Editing a nanobody against a MoaD/ThiS family protein

A leucine on one of the target's helices sat at the center of this site, with nanobody side chains gathered around it and charged residues to either side. The target was a MoaD/ThiS family protein from Nitrospirota, possibly a single domain of it.

Target sequence: MVTVLVFGLTLRDAVGETEFELEVPEPTTVRKLVEANQDRMGPLLQFLLNREMMIAVNKKVSGEDTVVKDGDIVKFSHQSRTSYDGTRDIPI

Starting nanobody: EVQLVESGGGLVQAGGSLRLSCAASGSISSASWIGWYRQAPGKQRVVVASINSGGTTYYSNSVKGRFTISRDNAKNTVYLQMNSLKPEDTAVYYCWLRYSGSTDYWGQGTQVTVSS

Folding the sequences together gives this model.
């Protein structure tokens, strides 16, 4: 089981849950975990895609491609959108 | 490096339809996500619809049931069929893709204007 923690009012209002467990039979990524569980985490995709969500795996700041395996704890928190790279096009 | 070119924008009356196309200059098969964002006047650019390499789609709640994303990997092209358009859909629509390692690529944008 992977434990999912949802922090902050914005994400909690969108998901409707604050903590739950998911079966993860083989190692995956944060992104694939969300994609495969859209019945519970579908509302998180907008924040993931818009770069408005901070991800931590086992208390370490992580990204959408961080590996997640059985026994891991994944935490999602809302964050303001930030520029990733000064050389990319950035929405105003 | 990928270049994205949008087409199909324009002026349409409320209730009408438009189809947006986006041609990519390189392979899109390695992208984690491909899709469409829009930016309305005075607002941030936000996701409208996306499709991953496995064909799984995402739609924002404001467009779900009205918009349909599709892709043609052979043509390196992604499409957005927009039906039942509303004035609130007025925005610049950007084709977008994200590769692993968090790099986003953007098109130049195409204006969509929906009049009442």
């Amino acid at each position: 089981m992977v434990t999912v923690l949802v922090f902050g009012l914005t994400l909690r209002d969108a998901v409707g849950e604050t903590e739950f467990e998911l079966e993860v039979p083989e190692p995956t990524t944060v992104r694939k975990l969300v994609e495969a569980n859209q019945d519970r985490m579908g509302p998180l995709l907008q924040f993931l895609l818009n770069r408005e969500m901070m991800i931590a795996v086992n208390k370490k700041v992580s990204g959408e491609d961080t590996v997640v395996k059985d026994g891991d704890i994944v935490k999602f928190s809302h964050q303001s959108r930030t520029s990733y790279d000064g050389t990319r096009d950035i929405p105003i | 490096e990928v270049q994205l070119v949008e087409s199909g924008g324009g002026l349409v009356q409320a209730g009408g339809s438009l189809r947006l196309s986006c041609a990519a200059s390189g392979s899109i098969s390695s992208a984690s996500w491909i899709g469409w964002y829009r930016q309305a006047p005075g607002k941030q650019r936000v996701v409208v619809a996306s499709i991953n390499s496995g064909g799984t789609t995402y739609y924002s709640n404001s467009v779900k049931g009205r918009f349909t994303i599709s892709r043609d990997n052979a043509k390196n092209t992604v499409y957005l069929q927009m039906n039942s358009l509303k004035p609130e859909d007025t925005a610049v629509y950007y084709c977008w893709l994200r590769y692993s390692g968090s790099t986003d690529y953007w098109g130049q944008g195409t204006q969509v204007t929906v009049s009442s």

Every structure and effect described here came from computer prediction rather than measurement. Residues are numbered sequentially along each chain, without an antibody numbering scheme.

That leucine was target L49. Binder W33, V47, Y58, W96 and R98 packed against it, while the binder's CDR3 loop reached target R51, E64 and D65. Each candidate was built from the best design so far, called the reference, and compared with it.

1. The first candidate combined Y to I at position 58 (CDR2) with R to V at position 98 (CDR3). Y58 had packed on target L45, Q46 and L49. R98 had formed a salt bridge with target E64, hydrogen-bonded to the backbone of L48 and L49, and packed on L49 and the like-charged R51. The variant's predicted affinity sank far below the reference. No reliable pose emerged, and either the lost ring or the lost arginine could have been responsible.

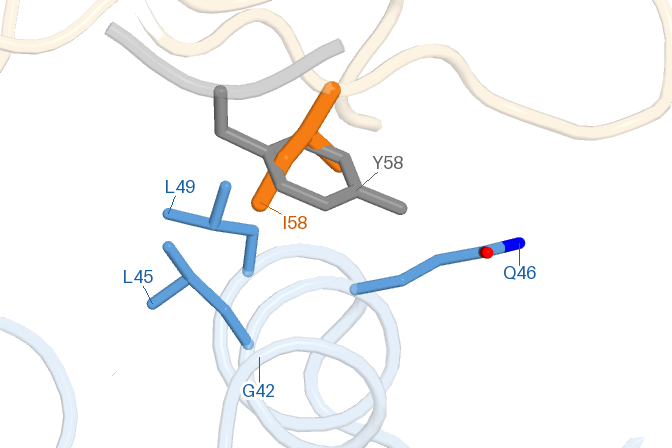
Y to I at position 58 near target L45, Q46 and L49, with the old side chain gray, the new one orange and target residues blue. Dashes in these pictures mark polar contacts in a single prediction; some don't hold up in repeat predictions, and the text doesn't count them.

2. Next came R to L at position 98 alone, replacing the partner of target E64. Modelled binding seemed weaker than for the reference. The model could not place the binder confidently. Leucine can pack, but it offers neither charge nor side-chain hydrogen bonds, which probably mattered here.

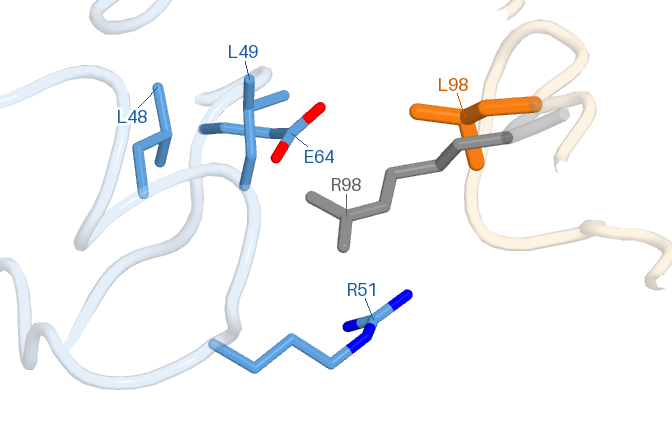
R to L at position 98, overlaid on the reference pose beside target L48, L49, R51 and E64.

3. R to I at position 98 exchanged the same salt-bridging arginine for a branched hydrocarbon. Predicted binding dropped, again without a dependable pose. Two hydrophobic shapes had given the same answer, suggesting that arginine's polar tip was worth more than relief from the positive charge of target R51.

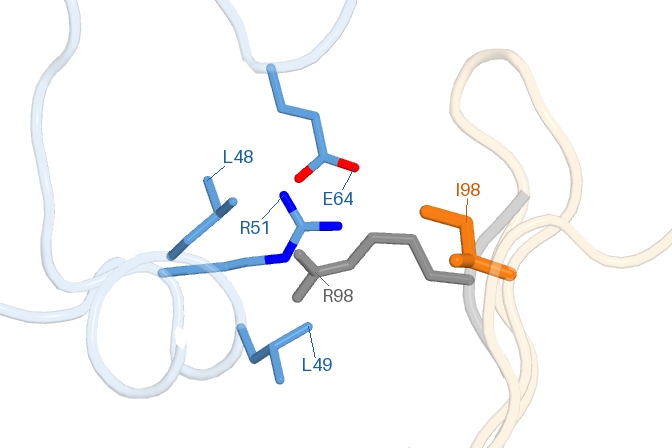
R to I at position 98, overlaid on the reference pose beside target L48, L49, R51 and E64.

4. This candidate paired S to I at position 50 (CDR2) with R to N at position 98. S50 had only grazed target L49, whereas R98 had bonded to its backbone and to E64. Computed affinity fell far below the reference, and the pose was uncertain. Asparagine is polar but probably too short and too neutral to stand in for arginine. Added bulk at position 50 may also have hurt.

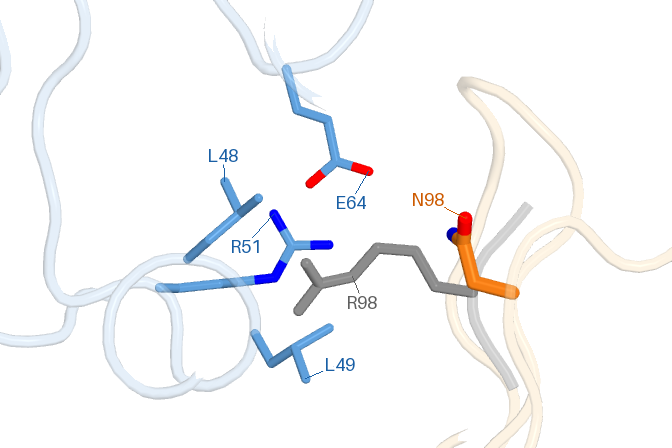
R to N at position 98, overlaid on the reference pose beside target L48, L49, R51 and E64.

5. R to Y at position 98 came with T to P at position 103, also in CDR3. R98 had paired with target E64, and T103 had merely brushed R51. Predicted binding strength seemed much lower than for the reference. No trustworthy pose was found. Tyrosine cannot make a salt bridge, and proline may have bent the loop, but their effects could not be separated.

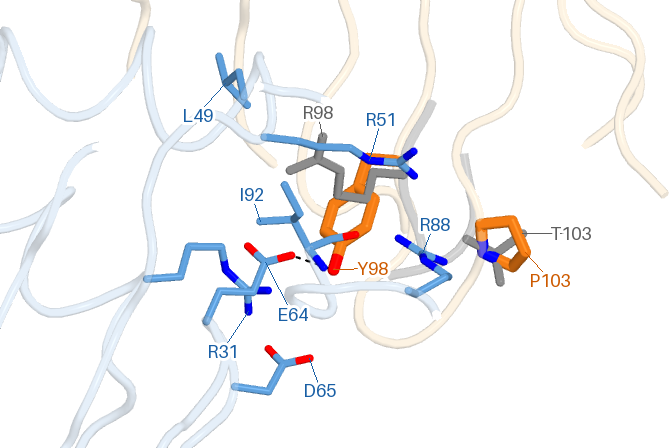
R to Y at position 98 and T to P at position 103, with target L49, R51, E64 and D65.

6. S to E at position 32 altered a CDR1 residue that had packed on target R31. Predicted binding stayed level, and the reference was kept. E32 retained the packing and added a salt bridge with R31. Such a pair may gain little if both charges were already well served by water.

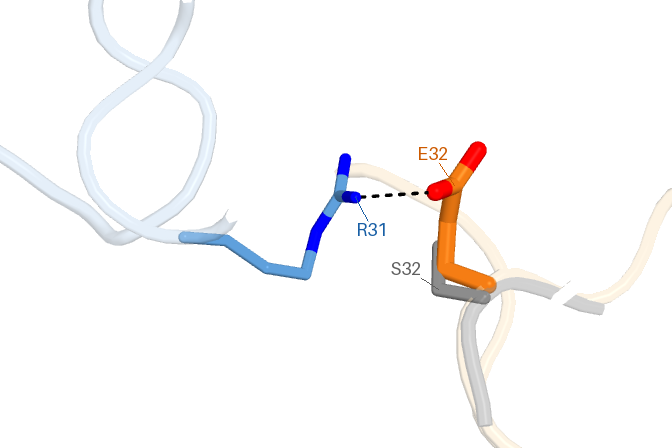
S to E at position 32 beside target R31.

7. W to A at position 33 (CDR1) was combined with D to Y at position 104 (CDR3). W33 had packed on target R31, E35, L45 and L49, and D104 had formed a salt bridge with R51. The variant's predicted affinity sank far below the reference, with no convincing pose. Removing a broad packing surface and a charge pair together probably cost too much, though the share of each was unknown.

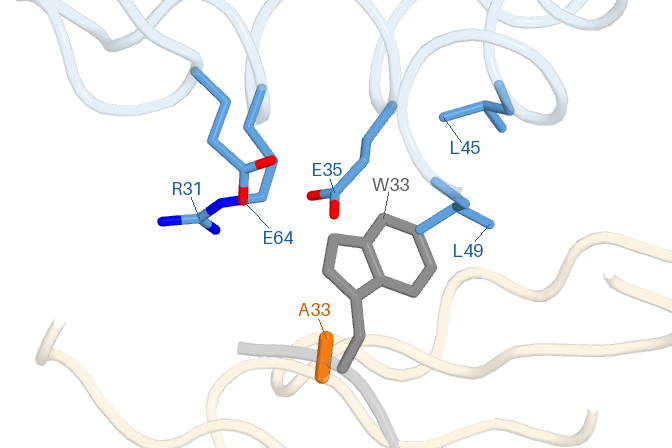
W to A at position 33, overlaid on the reference pose beside target R31, E35, L45 and L49.

8. Here the edits were S to D at position 50 and S to Y at position 102 (CDR3). S50 had lain at the edge of target L49, and the backbone of S102 had hydrogen-bonded to R51. Modelled binding seemed much weaker than for the reference, and the pose was unresolved. A charge beside the leucine may have been costly, or the new ring may have crowded the loop.

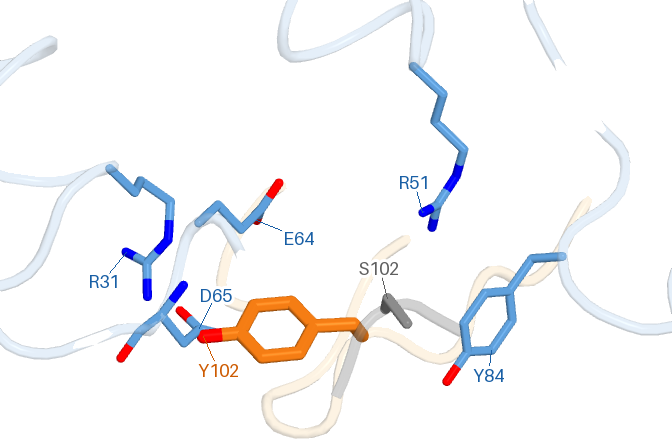
S to Y at position 102, overlaid on the reference pose beside target R51, E64 and D65.

9. T to I at position 103 replaced a residue in only faint contact with target R51. Predicted binding stayed level, so the starting design remained the reference. I103 made no lasting contact with the target, suggesting that this side chain had little part in the interface.

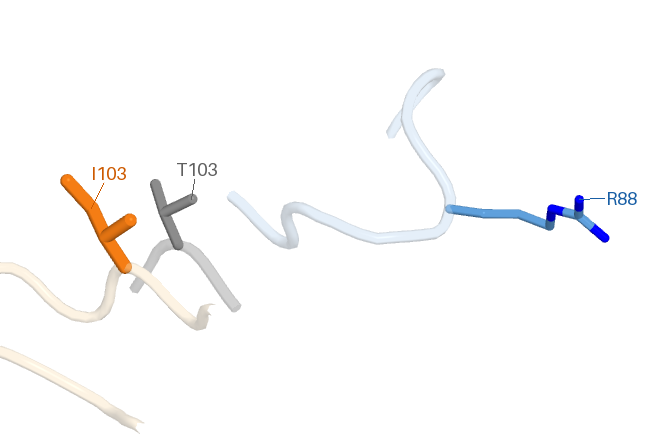
T to I at position 103, with target R88.

10. W to Y at position 33 changed the ring that had packed on target R31, E35, L45 and L49. The variant's predicted affinity rose above the reference, and it became the new reference. Y33 kept all of that packing except on L45 and added a hydrogen bond to E35, although binder S100 lost its bond to target D65. A ring tipped with a hydroxyl probably suited a patch where a leucine adjoined a carboxylate.

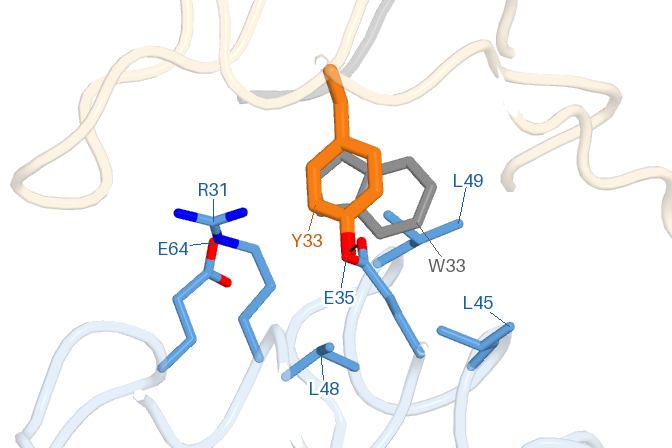
W to Y at position 33 among target R31, E35, L45 and L49.

11. Y to T at position 58 was paired with R to K at position 98. Y58 had covered target L45, Q46 and L49, and R98 had linked E64 with the backbone of L48 and L49. Predicted binding strength seemed far lower than for the reference, and no firm pose appeared. Lysine keeps the charge but lacks arginine's wide array of hydrogen-bond donors. The missing ring at position 58 could equally have explained the loss.

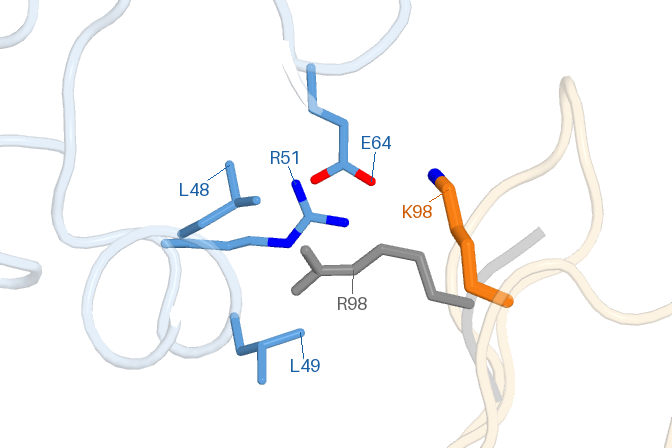
R to K at position 98, overlaid on the reference pose beside target L48, L49, R51 and E64.

12. G to E at position 101 and D to E at position 104 both fell in CDR3. The G101 backbone had hydrogen-bonded to target D65, and D104 had paired with R51. Predicted binding rose, and both edits were carried forward. E101 made backbone hydrogen bonds to target R51 and D65, packed on G63 and E64, and bonded to the E64 backbone, despite lying near the negative D65. E104 kept the salt bridge. Binder R98 lost its bond to target L48 and its packing on L49 and R51. The broader contacts at position 101 may have outweighed those losses, but neither edit was tested alone.

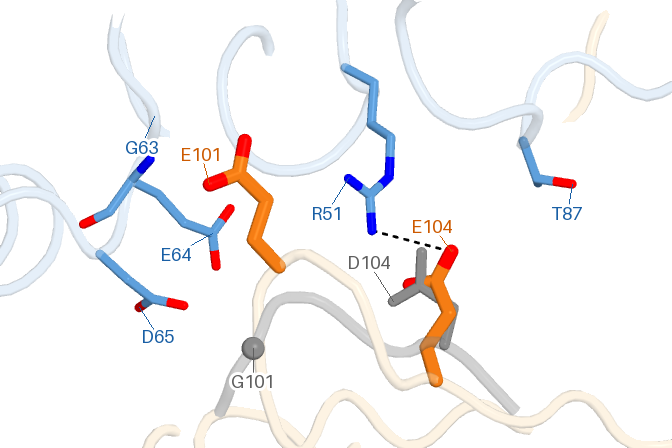
G to E at position 101 and D to E at position 104, with the old binder overlaid on the new pose near target R51, G63, E64 and D65.

13. This candidate joined Y to F at position 33 with S to M at position 102. Y33 had packed around target L49 and hydrogen-bonded to E35, while S102 no longer had a persistent contact. Computed affinity slipped below the reference. F33 packed more widely, adding target L45 and L48, and binder S32 gained a hydrogen bond to R31, but the ring's bond to E35 was gone. Since M102 made no stable contact, the missing hydroxyl was the likelier cause, though this was not isolated.

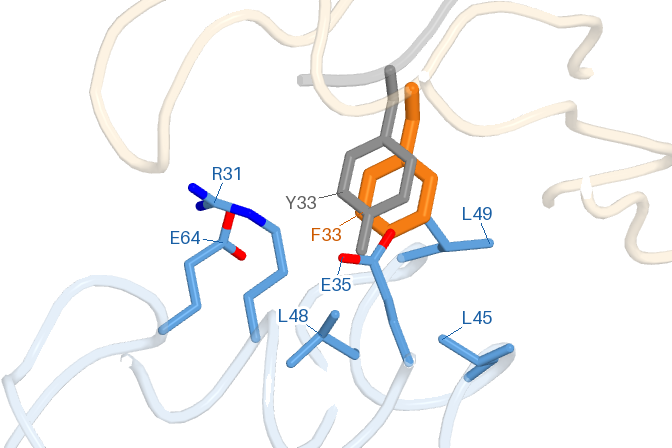
Y to F at position 33 among target R31, E35, L45, L48 and L49.

14. R to Y at position 98 was tried with E to G at position 101. R98 had held target E64 and the L49 backbone, and E101 had contacted R51 and G63 through D65. Modelled binding seemed much weaker than for the reference, with no credible pose. Earlier designs had docked with glycine at position 101, so losing the arginine was probably the heavier blow.

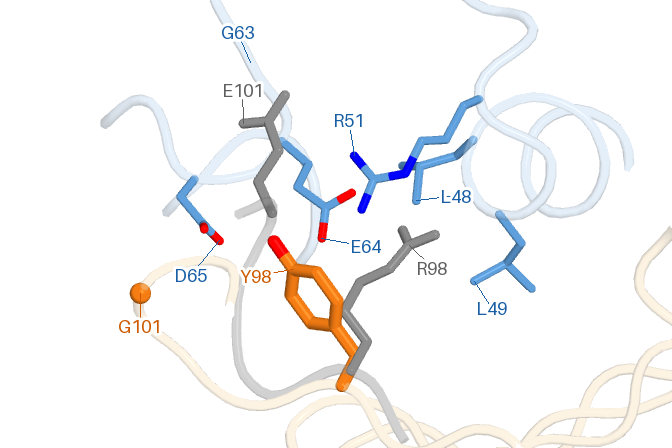
R to Y at position 98 and E to G at position 101, overlaid on the reference pose near target L49, R51, E64 and D65.

15. T to R at position 56 (CDR2) accompanied S to K at position 100 (CDR3). T56 had scarcely reached target Q38, and S100 had skimmed R51, E64 and D65. Predicted binding rose, and this candidate became the reference. R56 packed on target Q38 and hydrogen-bonded to it, whereas K100 only grazed D65. Binder S32 gained a bond to target R31, and binder E101 now lay near the like-charged E64. Arginine's reach plausibly helped, as might lysine's charge near an acidic loop, but the credit could not be divided.

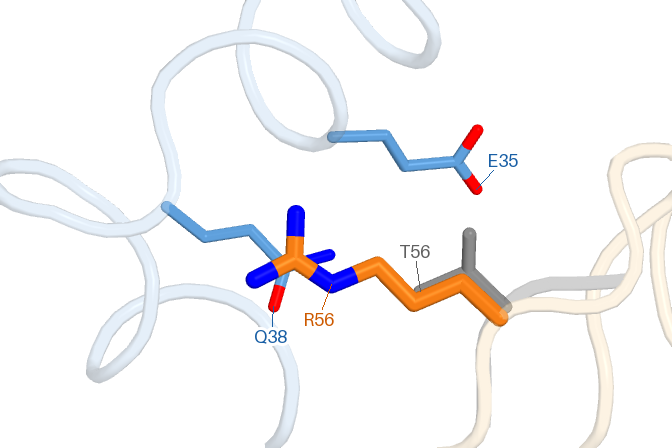
T to R at position 56 beside target E35 and Q38.

16. Y to N at position 33 replaced the ring that had packed on target R31, E35 and L49 and bonded to E35. The variant's predicted affinity sank far below the reference, and the binder could not be placed reliably. Asparagine can donate a hydrogen bond, but it was probably too small to supply the packing.

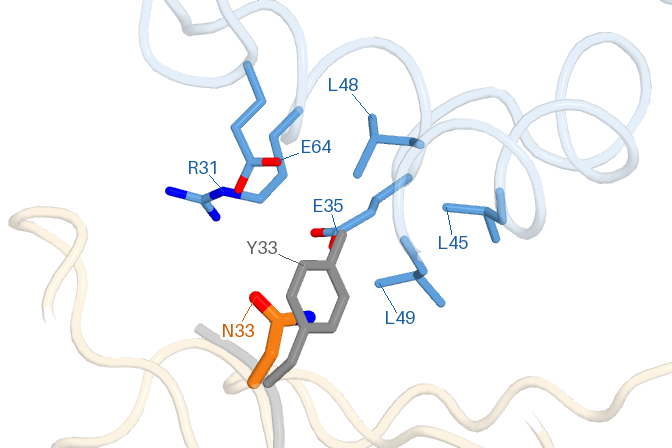
Y to N at position 33, overlaid on the reference pose beside target R31, E35 and L49.

17. Y to N at position 33 was then combined with E to D at position 104. Y33 had spanned target R31, E35 and L49, and E104 had paired with R51. Predicted binding strength seemed far lower than for the reference. N33 hydrogen-bonded to target E35 and D104 kept the salt bridge, but the ring's packing vanished and the pose shifted. Binder V47 gained packing on target Q46, while binder S32 lost its bond to R31 and R56 lost hold of Q38. The bond to E35 apparently could not make up for the ring.

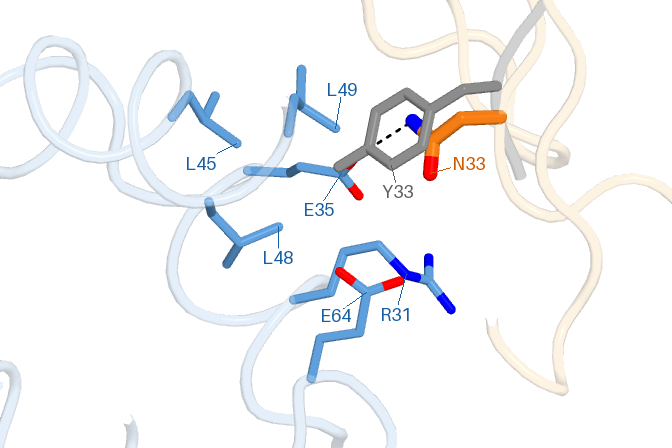
Y to N at position 33 among target R31, E35, L45 and L49.

The best design overall was candidate 15, which differed from the start by Y33, R56, K100, E101 and E104. Its predicted binding was far stronger than the starting nanobody's, although the modelled interface was only moderately confident.

Final nanobody: EVQLVESGGGLVQAGGSLRLSCAASGSISSASYIGWYRQAPGKQRVVVASINSGGRTYYSNSVKGRFTISRDNAKNTVYLQMNSLKPEDTAVYYCWLRYKESTEYWGQGTQVTVSS

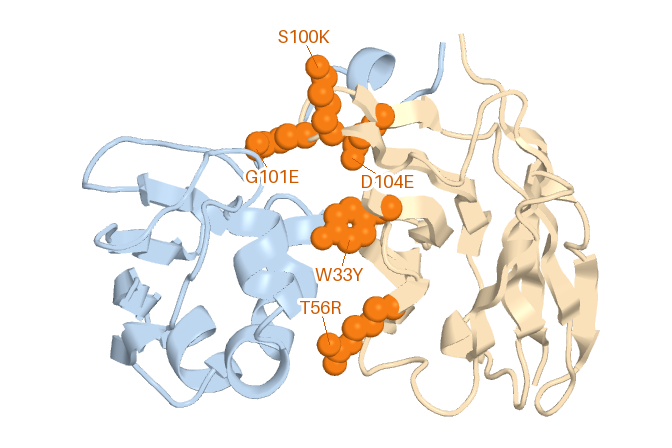
The final complex, with the target pale blue, the binder pale orange and the side chains that differ from the start as orange spheres.

The predictions favored a binder that surrounded target L49 with Y33, V47, Y58 and W96 and secured the edges with polar contacts. Position 33 did best with tyrosine, which offered both a ring for packing and a hydrogen bond to target E35. Position 98 favored arginine, linking target E64 to the L49 backbone, and every candidate that replaced it fared worse. With support only from paired edits, the predictions also favored a ring at position 58, an acid at 104 facing target R51, glutamate at 101 against G63 through D65, and arginine at 56 reaching Q38, alongside lysine at 100.

The changes to avoid were a small side chain at position 33 and the loss of arginine at 98. Bulk or charge at 50 and larger residues at 102 were suspect, though never tested alone. Glutamate at 32 and isoleucine at 103 brought no predicted gain.